Mutating a minibinder against a cupin domain

An arginine on one of the target's loops meets two helices of the binder, beside a patch rich in aromatic side chains. The target is a cupin domain-containing protein from Actinomycetes, and the binder has 67 residues.

Target sequence: MATRRVVTGLGHDGTARVVSDGPAPHVLTDERAPGYETVQLWATDDVPAVPCDGTDPTGPGQAFFPRPRGSRFFVSVFPAGMGTAPPDGSASPERIHSHVTRTVDYGIVLHGELTLVLDSGDEVTLRAGDTVVQNGTMHGWRNSSGAPATIAFVVLGAEEAAP

Starting design: SVKYSEAYDEFIENYVLNPDTDLDEIDKKIEEFAEEYNGPEYADDILLLQILAYGGVIPYMREQAKK

Computed backbone of the complex, before any changes:
């Protein structure tokens, strides 16, 4: 499924322009995960200077995890039944976040439904239009529905909280 | 289909699709992969491995491999 991305930027005459409008060009898939995909939309690694010309920062060489003050904007498609295989105790939810403890994640479910699973044992089912904020806590996603689910994320690079 | 490096494909087979490999072990192996394969030709390999691990996709991939 093509995700339309519209990007604005500053034209040579100092006015705002649409600098690109079309399918987002950087879609990541693997045939061994059929139906799963991640569509990169935008990225920053430092405090961005605005206005800018809208040069695309996504694509080859872009690290998934933002540095502090950085961000990542992407859409993921979770196939039906993903995350319903019996996990090995608490390891799976903990592993999902072992590397991304220094981010704040904003999520919006675009289509279908997803279940957020926390290491406390809490579960929350989110449906299209629902939003979620994850404050650097361990979590997993499960799609127990019979259909694919789509969620947009903005992940903000953060500092680890002082003790 | 999508082309990946031989090193990426070997990583998938040896660790990602191997049910005996603990998920915590996979995270550490991805870090080692990124340190060893730090050329630009592997940047997308590393990105995809990180996405699969972060997204919780690996157990799904293991179930699909049984088919």
């Amino acid at each position: 499924m093509a995700t339309r991305r519209v990007v604005t930027g500053l034209g040579h005459d100092g006015t705002a322009r649409v600098v690109s409008d079309g399918p987002a060009p950087h879609v990541l898939t693997d045939e061994r995960a059929p139906g799963y995909e991640t569509v990169q939309l935008w990225a920053t690694d430092d405090v961005p200077a605005v206005p800018c010309d809208g040069t695309d920062p996504t694509g080859p060489g872009q690290a998934f995890f933002p540095r502090p003050r950085g961000s990542r904007f992407f859409v993921s498609v979770f196939p039906a039944g993903m995350g319903t295989a019996p996990p090995d105790g608490s390891a799976s939810p903990e592993r999902i976040h072992s590397h991304v403890t220094r981010t704040v994640d904003y999520g919006i479910v675009l289509h279908g439904e997803l279940t957020l699973v926390l290491d406390s044992g809490d579960e929350v089912t989110l449906r299209a239009g629902d939003t979620v904020v994850q404050n650097g806590t361990m979590h997993g996603w499960r799609n127990s529905s019979g259909a694919p689910a789509t969620i947009a994320f903005v992940v903000l690079g953060a500092e680890e909280a002082a003790p | 289909s999508v082309k990946y490096s031989e090193a990426y494909d070997e990583f998938i087979e040896n660790y990602v699709l191997n049910p005996d490999t603990d998920l915590d072990e996979i995270d550490k192996k991805i870090e080692e992969f990124a340190e060893e394969y730090n050329g630009p030709e592997y940047a997308d390999d590393i990105l995809l491995l990180q996405i699969l691990a972060y997204g919780g996709v690996i157990p799904y991939m293991r179930e699909q491999a049984k088919k």

The arginine is the target's Arg32, and the patch includes its Tyr36, Phe64 and Phe65. All mutations are in the binder, and each step is made from, and compared with, the best design so far. Every structure and effect described here comes from computational prediction, not from measurement.

What does Y8H do in helix 1?

Result: It is predicted to be strongly deleterious. The binder's Tyr8 hydrogen bonds to the target's Asp30, and the shorter histidine may not reach. The variant has no reliable modelled placement, so this is only an inference.

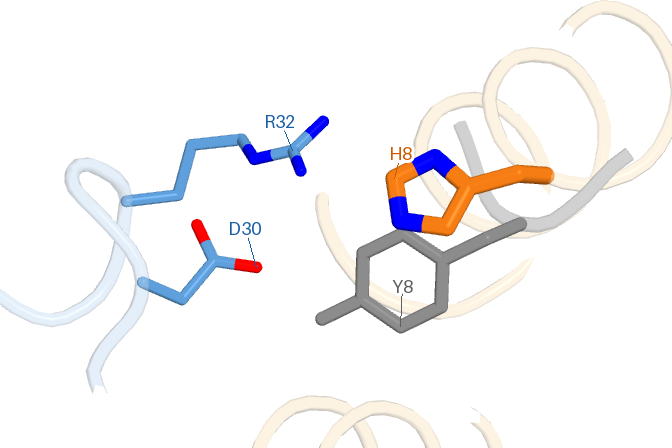
Y8H overlaid on the earlier pose near target Asp30 and Arg32, with the old side chain gray, the new one orange and target residues blue. These views use one predicted model apiece and draw its polar contacts as dashes; the description keeps to bonds found in a majority of the models.

How does V57I, in helix 4, fare?

Result: The variant is predicted to bind much more weakly and cannot be placed with confidence. The binder's Val57 rests against the target's Tyr36 and Met82, where there may be no room for even one extra carbon.

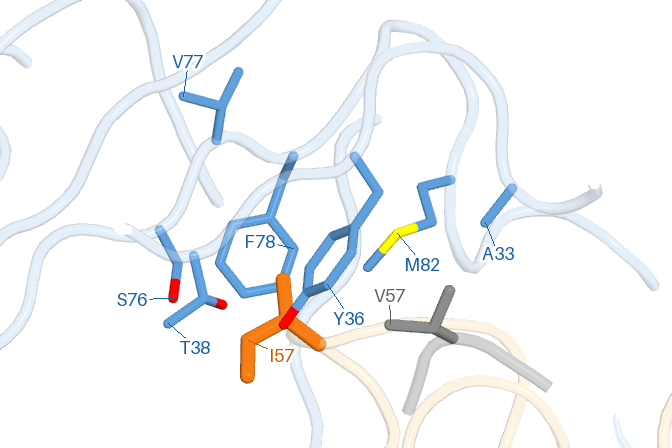
V57I overlaid on the earlier pose near target Tyr36, Phe78 and Met82.

What follows from L23Q+D44A?

Result: The pair is predicted to be highly deleterious, leaving the binding mode uncertain. The binder's Leu23 lies against the target's Arg95, while its Asp44 only grazes the target's Pro60 and Gly61. Losing either the nonpolar contact or the charge could be responsible.

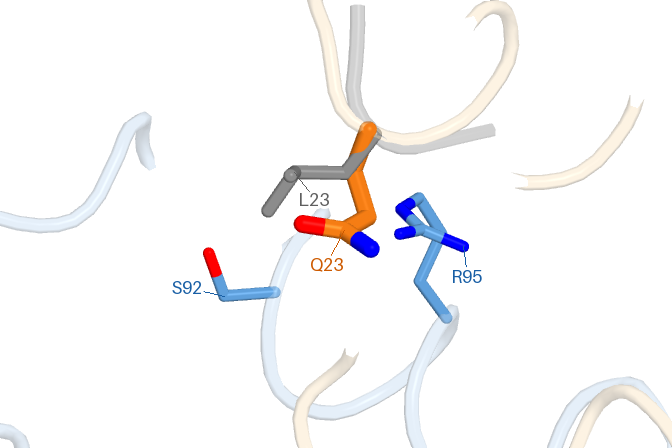
L23Q overlaid on the earlier pose near target Ser92 and Arg95.

What is the effect of E31K, a charge reversal in helix 2?

Result: It is predicted to be neutral and is not kept. Neither side chain makes a lasting contact with the target, which probably explains the tolerance.

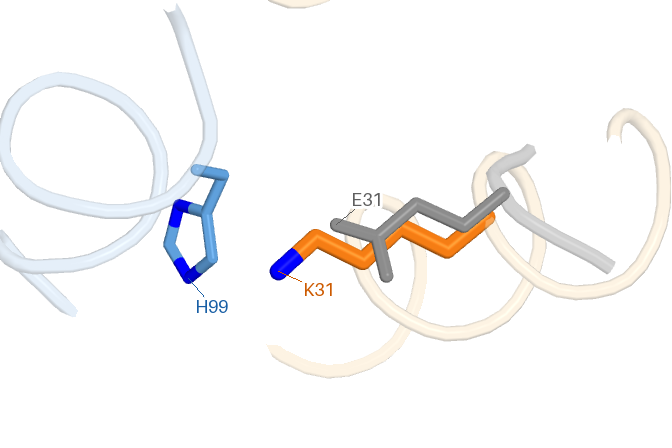
E31K with target His99.

What happens with D27W+L52R?

Result: Much weaker binding is predicted, with no dependable arrangement of the two chains. The binder's Asp27 sits against the target's His99, and its Leu52 against the target's Tyr36. Tryptophan could crowd the first spot, or arginine could bury a charge at the second.

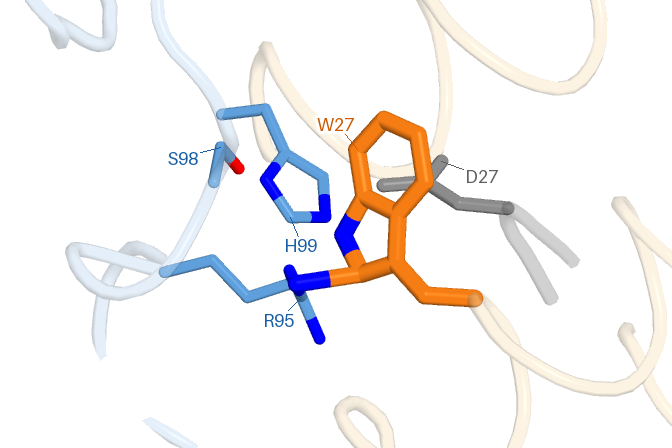
D27W with target Arg95, Ser98 and His99.

How does the design respond to I12L+L48Q?

Result: The pair is predicted to be strongly deleterious, and the docking becomes uncertain. The binder's Ile12 leans on the target's Arg32, and its Leu48 brushes target residues Leu28 to Asp30. The altered branching at position 12 or the polar amide at 48 may disturb this packing.

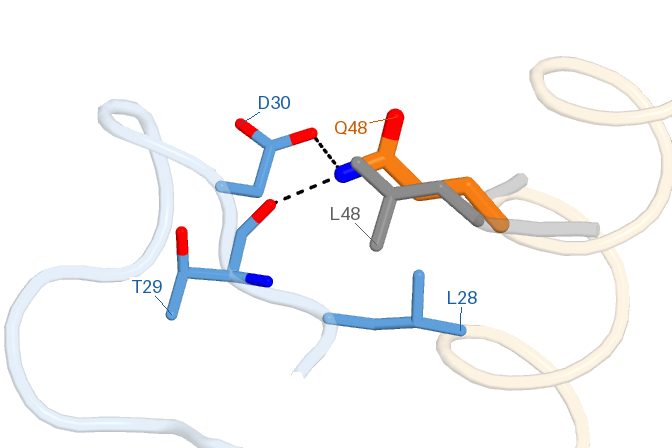
L48Q with target Leu28, Thr29 and Asp30.

What does I26E do in helix 2?

Result: It is predicted to be beneficial and is carried forward. Position 26 has no steady contact with the target before or after. Elsewhere, the binder's Glu13 gains a salt bridge to the target's Arg32, so the benefit may be indirect.

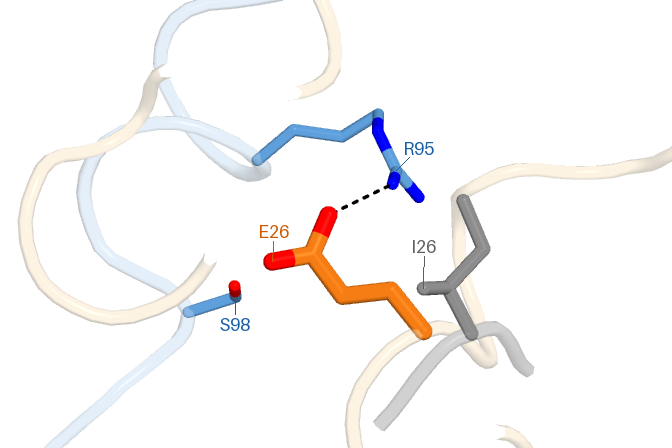
I26E with target Arg95 and Ser98.

What comes of E26I+Y54A?

Result: This variant is predicted to bind far more weakly. The binder's Tyr54 lies against the target's Phe64 and Phe65 and hydrogen bonds to its Asp105; alanine keeps only the Phe64 contact. The binder also loses its hydrogen bond to target Asp30 and its salt bridges to Arg32, although its Leu48 and Leu52 gain packing nearby. Undoing the previous step should cost something, but the size of the drop suggests that the tyrosine matters too.

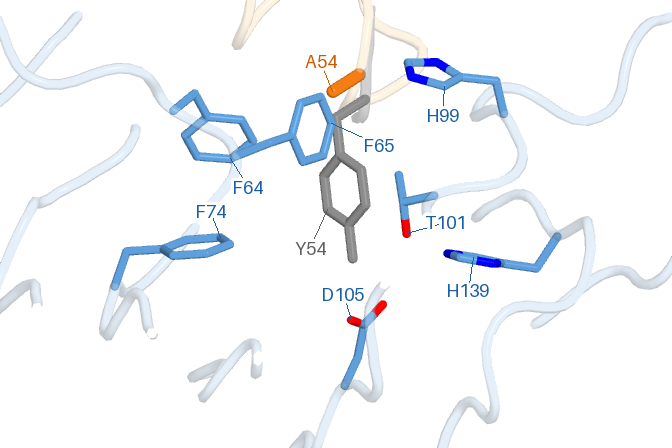
Y54A with target Phe64, Phe65 and Asp105.

What is the effect of G55F in helix 3?

Result: It is predicted to be strongly deleterious. The binder's Gly55 hardly reaches the target's Phe78 and Met82, whereas phenylalanine nestles among the target's Phe74, Phe78, Trp141 and Phe153. These contacts look favorable and do not explain the outcome.

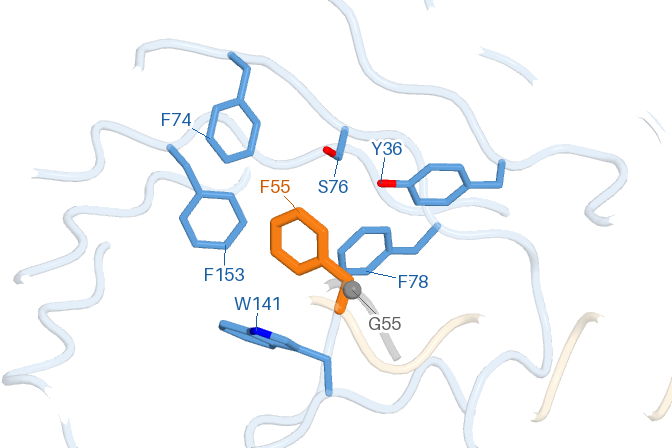
G55F with target Phe74, Phe78, Trp141 and Phe153.

What happens with E36K+G55F?

Result: The pair is predicted to be beneficial, and both mutations are kept. The binder's Phe55 occupies the same aromatic pocket, and its position 36 stays clear of the target. The binder's N-terminus also engages: Val2 packs against the target's His26 and forms a backbone hydrogen bond with its Val27, and Tyr4 settles on the target's Leu28. Lys36 is all that separates this variant from the previous one, so it may help indirectly, perhaps through the binder's fold or charge. E36K is not tried alone.

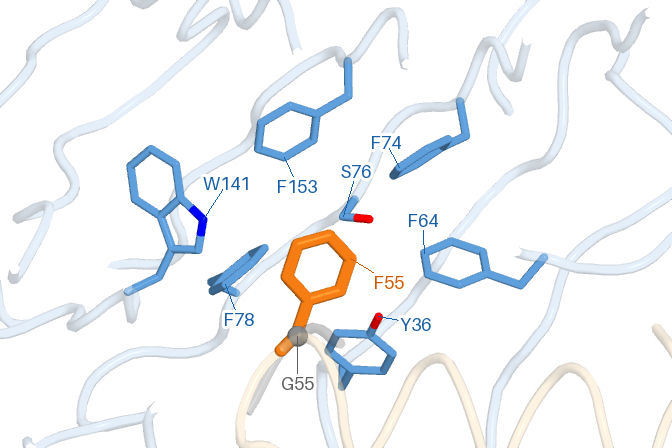
G55F with target Phe64, Phe74, Phe78, Trp141 and Phe153.

How does L17E+Y60L fare?

Result: Binding is predicted to be much weaker. The binder's Tyr60 spans the target's Ala33, Pro34, Pro79 and Met82 and hydrogen bonds to the Pro34 backbone; leucine retains only Pro79. The binder's Glu17 scarcely meets the target's Arg32, which Leu17 packed against, and the salt bridge from its Glu13 disappears. Either mutation could account for the drop.

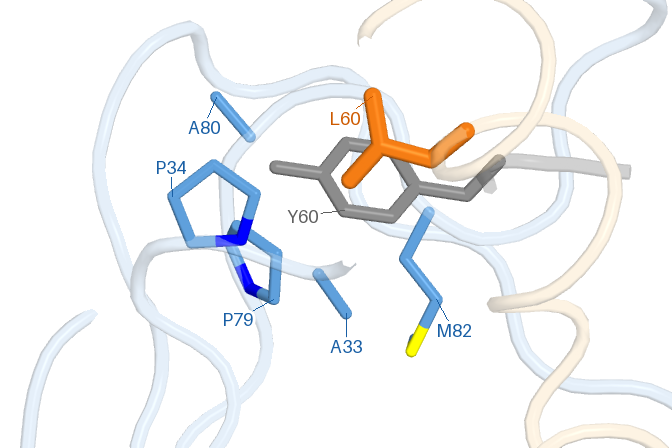
Y60L with target Ala33, Pro34, Pro79 and Met82.

What does V57F+E63R do in helix 4?

Result: It is predicted to be highly deleterious. The binder's Phe57 adds contacts with the target's Phe78 and Pro79. Its Arg63 replaces a glutamate that lay on the target's Pro86, near the like-charged Asp88, and hydrogen bonds to the target's Gly81 and Thr84. These apparent gains do not explain the loss, though crowding at position 57 would agree with V57I.

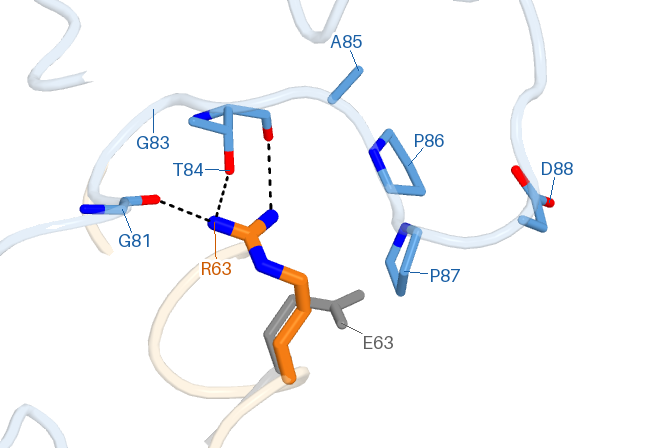
E63R with target Gly81, Thr84, Pro86 and Asp88.

What follows from L48A+M61Y?

Result: The variant is predicted to bind far more weakly. The binder's Tyr61 keeps methionine's contacts with the target's Arg32 and Ala33 and adds a hydrogen bond to its Asp30, while Ala48 gives up leucine's light contact. Helix 3 gains contacts elsewhere, but the binder's Val2 and Tyr4 leave the target strand from His26 to Leu28, which may outweigh the gains.

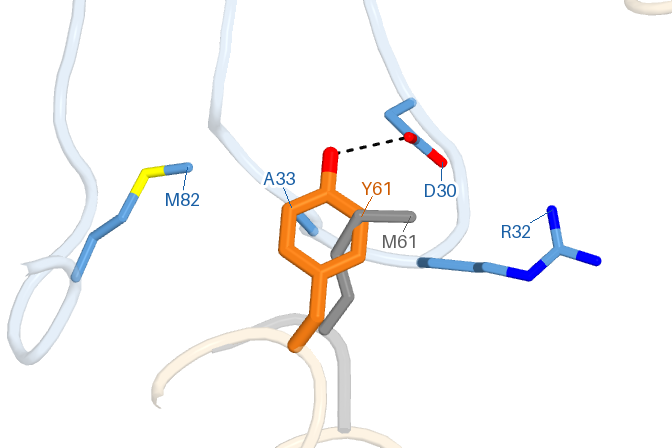
M61Y with target Asp30, Arg32 and Ala33.

What is the effect of Q50R in helix 3?

Result: It is predicted to be neutral, and glutamine stays. Arginine gives up the packing of the binder's Gln50 against the target's Phe64 and Phe65, while the binder's Asp44 picks up the target's Pro60. The glutamine's contacts seem dispensable.

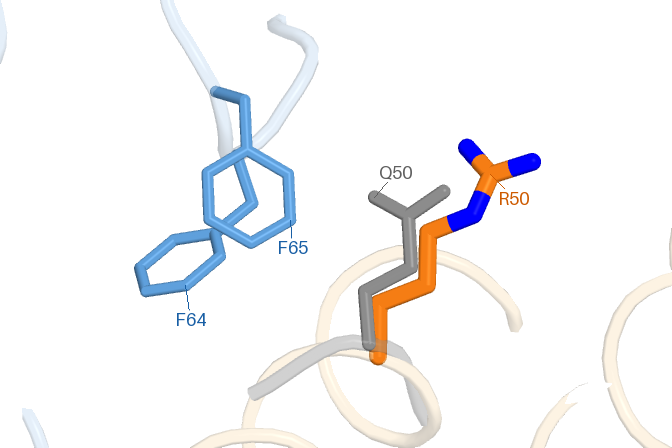
Q50R with target Phe64 and Phe65.

How does the design respond to P59R+K66M?

Result: The pair is predicted to be strongly deleterious, and no trustworthy complex emerges. Methionine cannot make the salt bridge from the binder's Lys66 to the target's Asp88. The binder's Pro59 has no lasting target contact but may help shape helix 4, so either loss could matter.

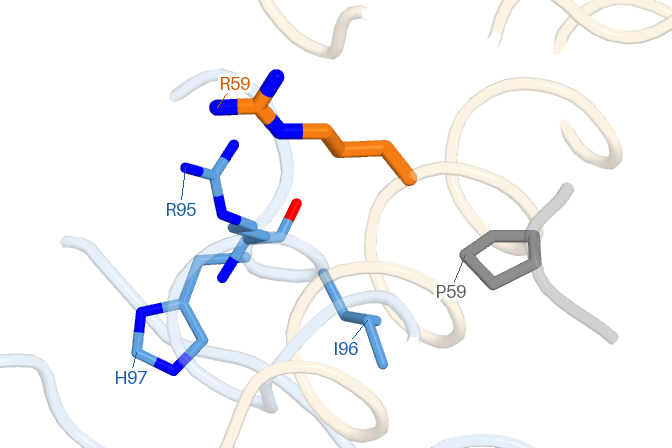
P59R overlaid on the earlier pose near target Arg95, Ile96 and His97.

What comes of A43H+M61L?

Result: Far weaker binding is predicted. The binder's His43 packs against the target's Pro60 and Gly61 and hydrogen bonds to the Gly61 backbone, which alanine only brushed. Its Leu61 keeps the target's Ala33 but loses Arg32. As with L48A+M61Y, the binder's Val2 and Tyr4 let go of the target strand, a possible cause that cannot be assigned to one mutation.

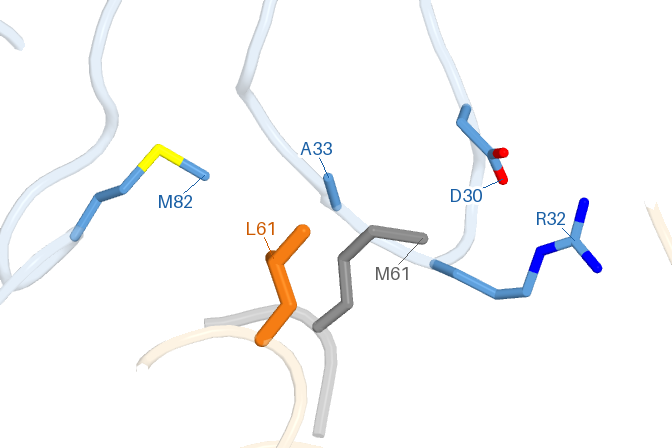
M61L with target Arg32 and Ala33.

What does Y4L+E26I do?

Result: It is predicted to be beneficial, and both mutations are kept. The binder's Tyr4 lay on the target's Leu28 and hydrogen bonded to the backbone of its Thr29. Leucine only grazes Thr29, but the binder's Ser1 now hydrogen bonds to that residue. Position 26 still makes no steady contact, and the binder's Glu63 leaves the target's Pro86. The smaller side chain may let the N-terminus settle better, although Y4L is not tested separately.

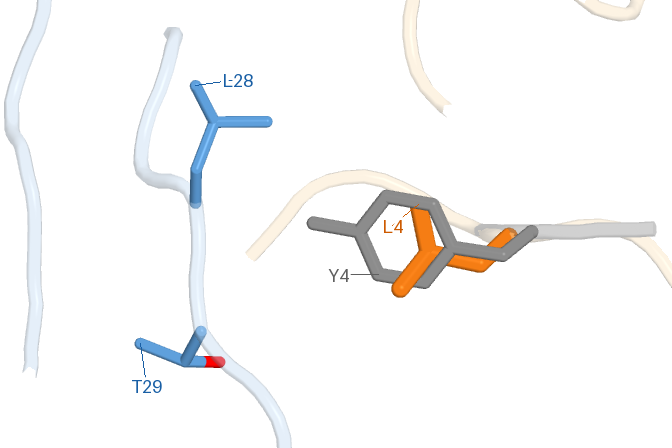
Y4L with target Leu28 and Thr29.

What happens with L47K+A53M in helix 3?

Result: The pair is predicted to be neutral and is not adopted. The binder's Lys47 keeps leucine's packing against the target's Leu28 and Phe64 and adds hydrogen bonds to its Gln40 and to the backbone of Gly59 and Gln62. Met53 loses the backbone hydrogen bonds that the binder's Ala53 made to the target's His97 and His99. Gain and loss may cancel.

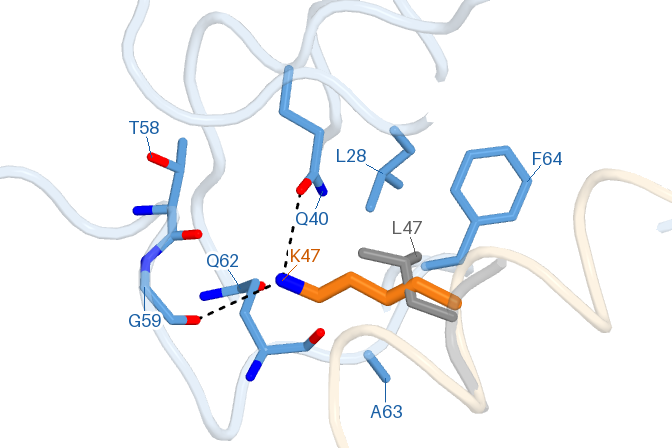
L47K with target Leu28, Gln40, Gly59, Gln62 and Phe64.

The best design overall comes from the Y4L+E26I step. Because position 26 has returned to isoleucine, it differs from the start by Y4L+E36K+G55F. It is predicted to bind much more tightly than the starting design, with a confidently modelled interface.

Final design: SVKLSEAYDEFIENYVLNPDTDLDEIDKKIEEFAEKYNGPEYADDILLLQILAYFGVIPYMREQAKK

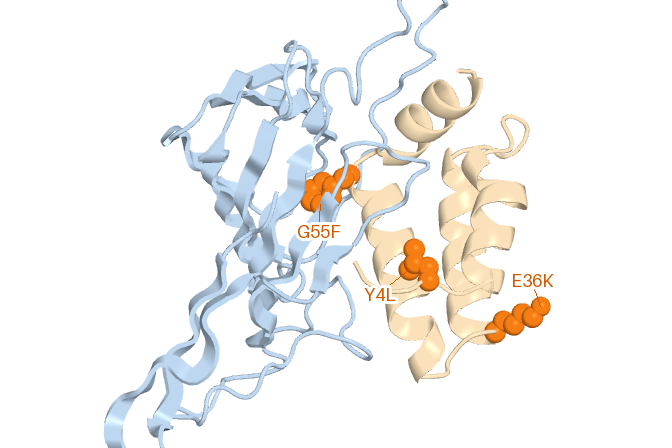
The whole final complex, with the target pale blue, the binder pale orange and side chains that differ from the start as orange spheres.

Against this target, the predictions favor a nonpolar and aromatic core on helix 3. The binder's Leu47, Ile51 and Leu52 cover the target's Leu28, Tyr36 and Phe64. Its Tyr54 lies on the target's Phe64 and Phe65 and offers a hydrogen bond, to His139 in the final model. Its Phe55 fills the pocket of target Phe74, Phe78, Trp141 and Phe153, but is favored only alongside the binder's Lys36. In helix 4, the binder does best with a small valine at 57, a broad tyrosine at 60 and a flexible methionine at 61.

Around the target's Arg32, the favored binder supplies acidic Asp9 and Glu13 and nonpolar Ile12 and Leu17, with Tyr8 reaching the target's Asp30. Its N-terminus runs along the target from His26 to Thr29, held by Ser1 and Val2. Binder positions 31 and 50 accept a positive charge without predicted gain.

The predictions argue against histidine at binder position 8, more bulk at 57, trimming the tyrosines at 54 and 60, and dislodging the N-terminus, though much of this evidence comes from paired mutations. Added contacts are not enough, since several variants gain them and are still predicted to bind far more weakly.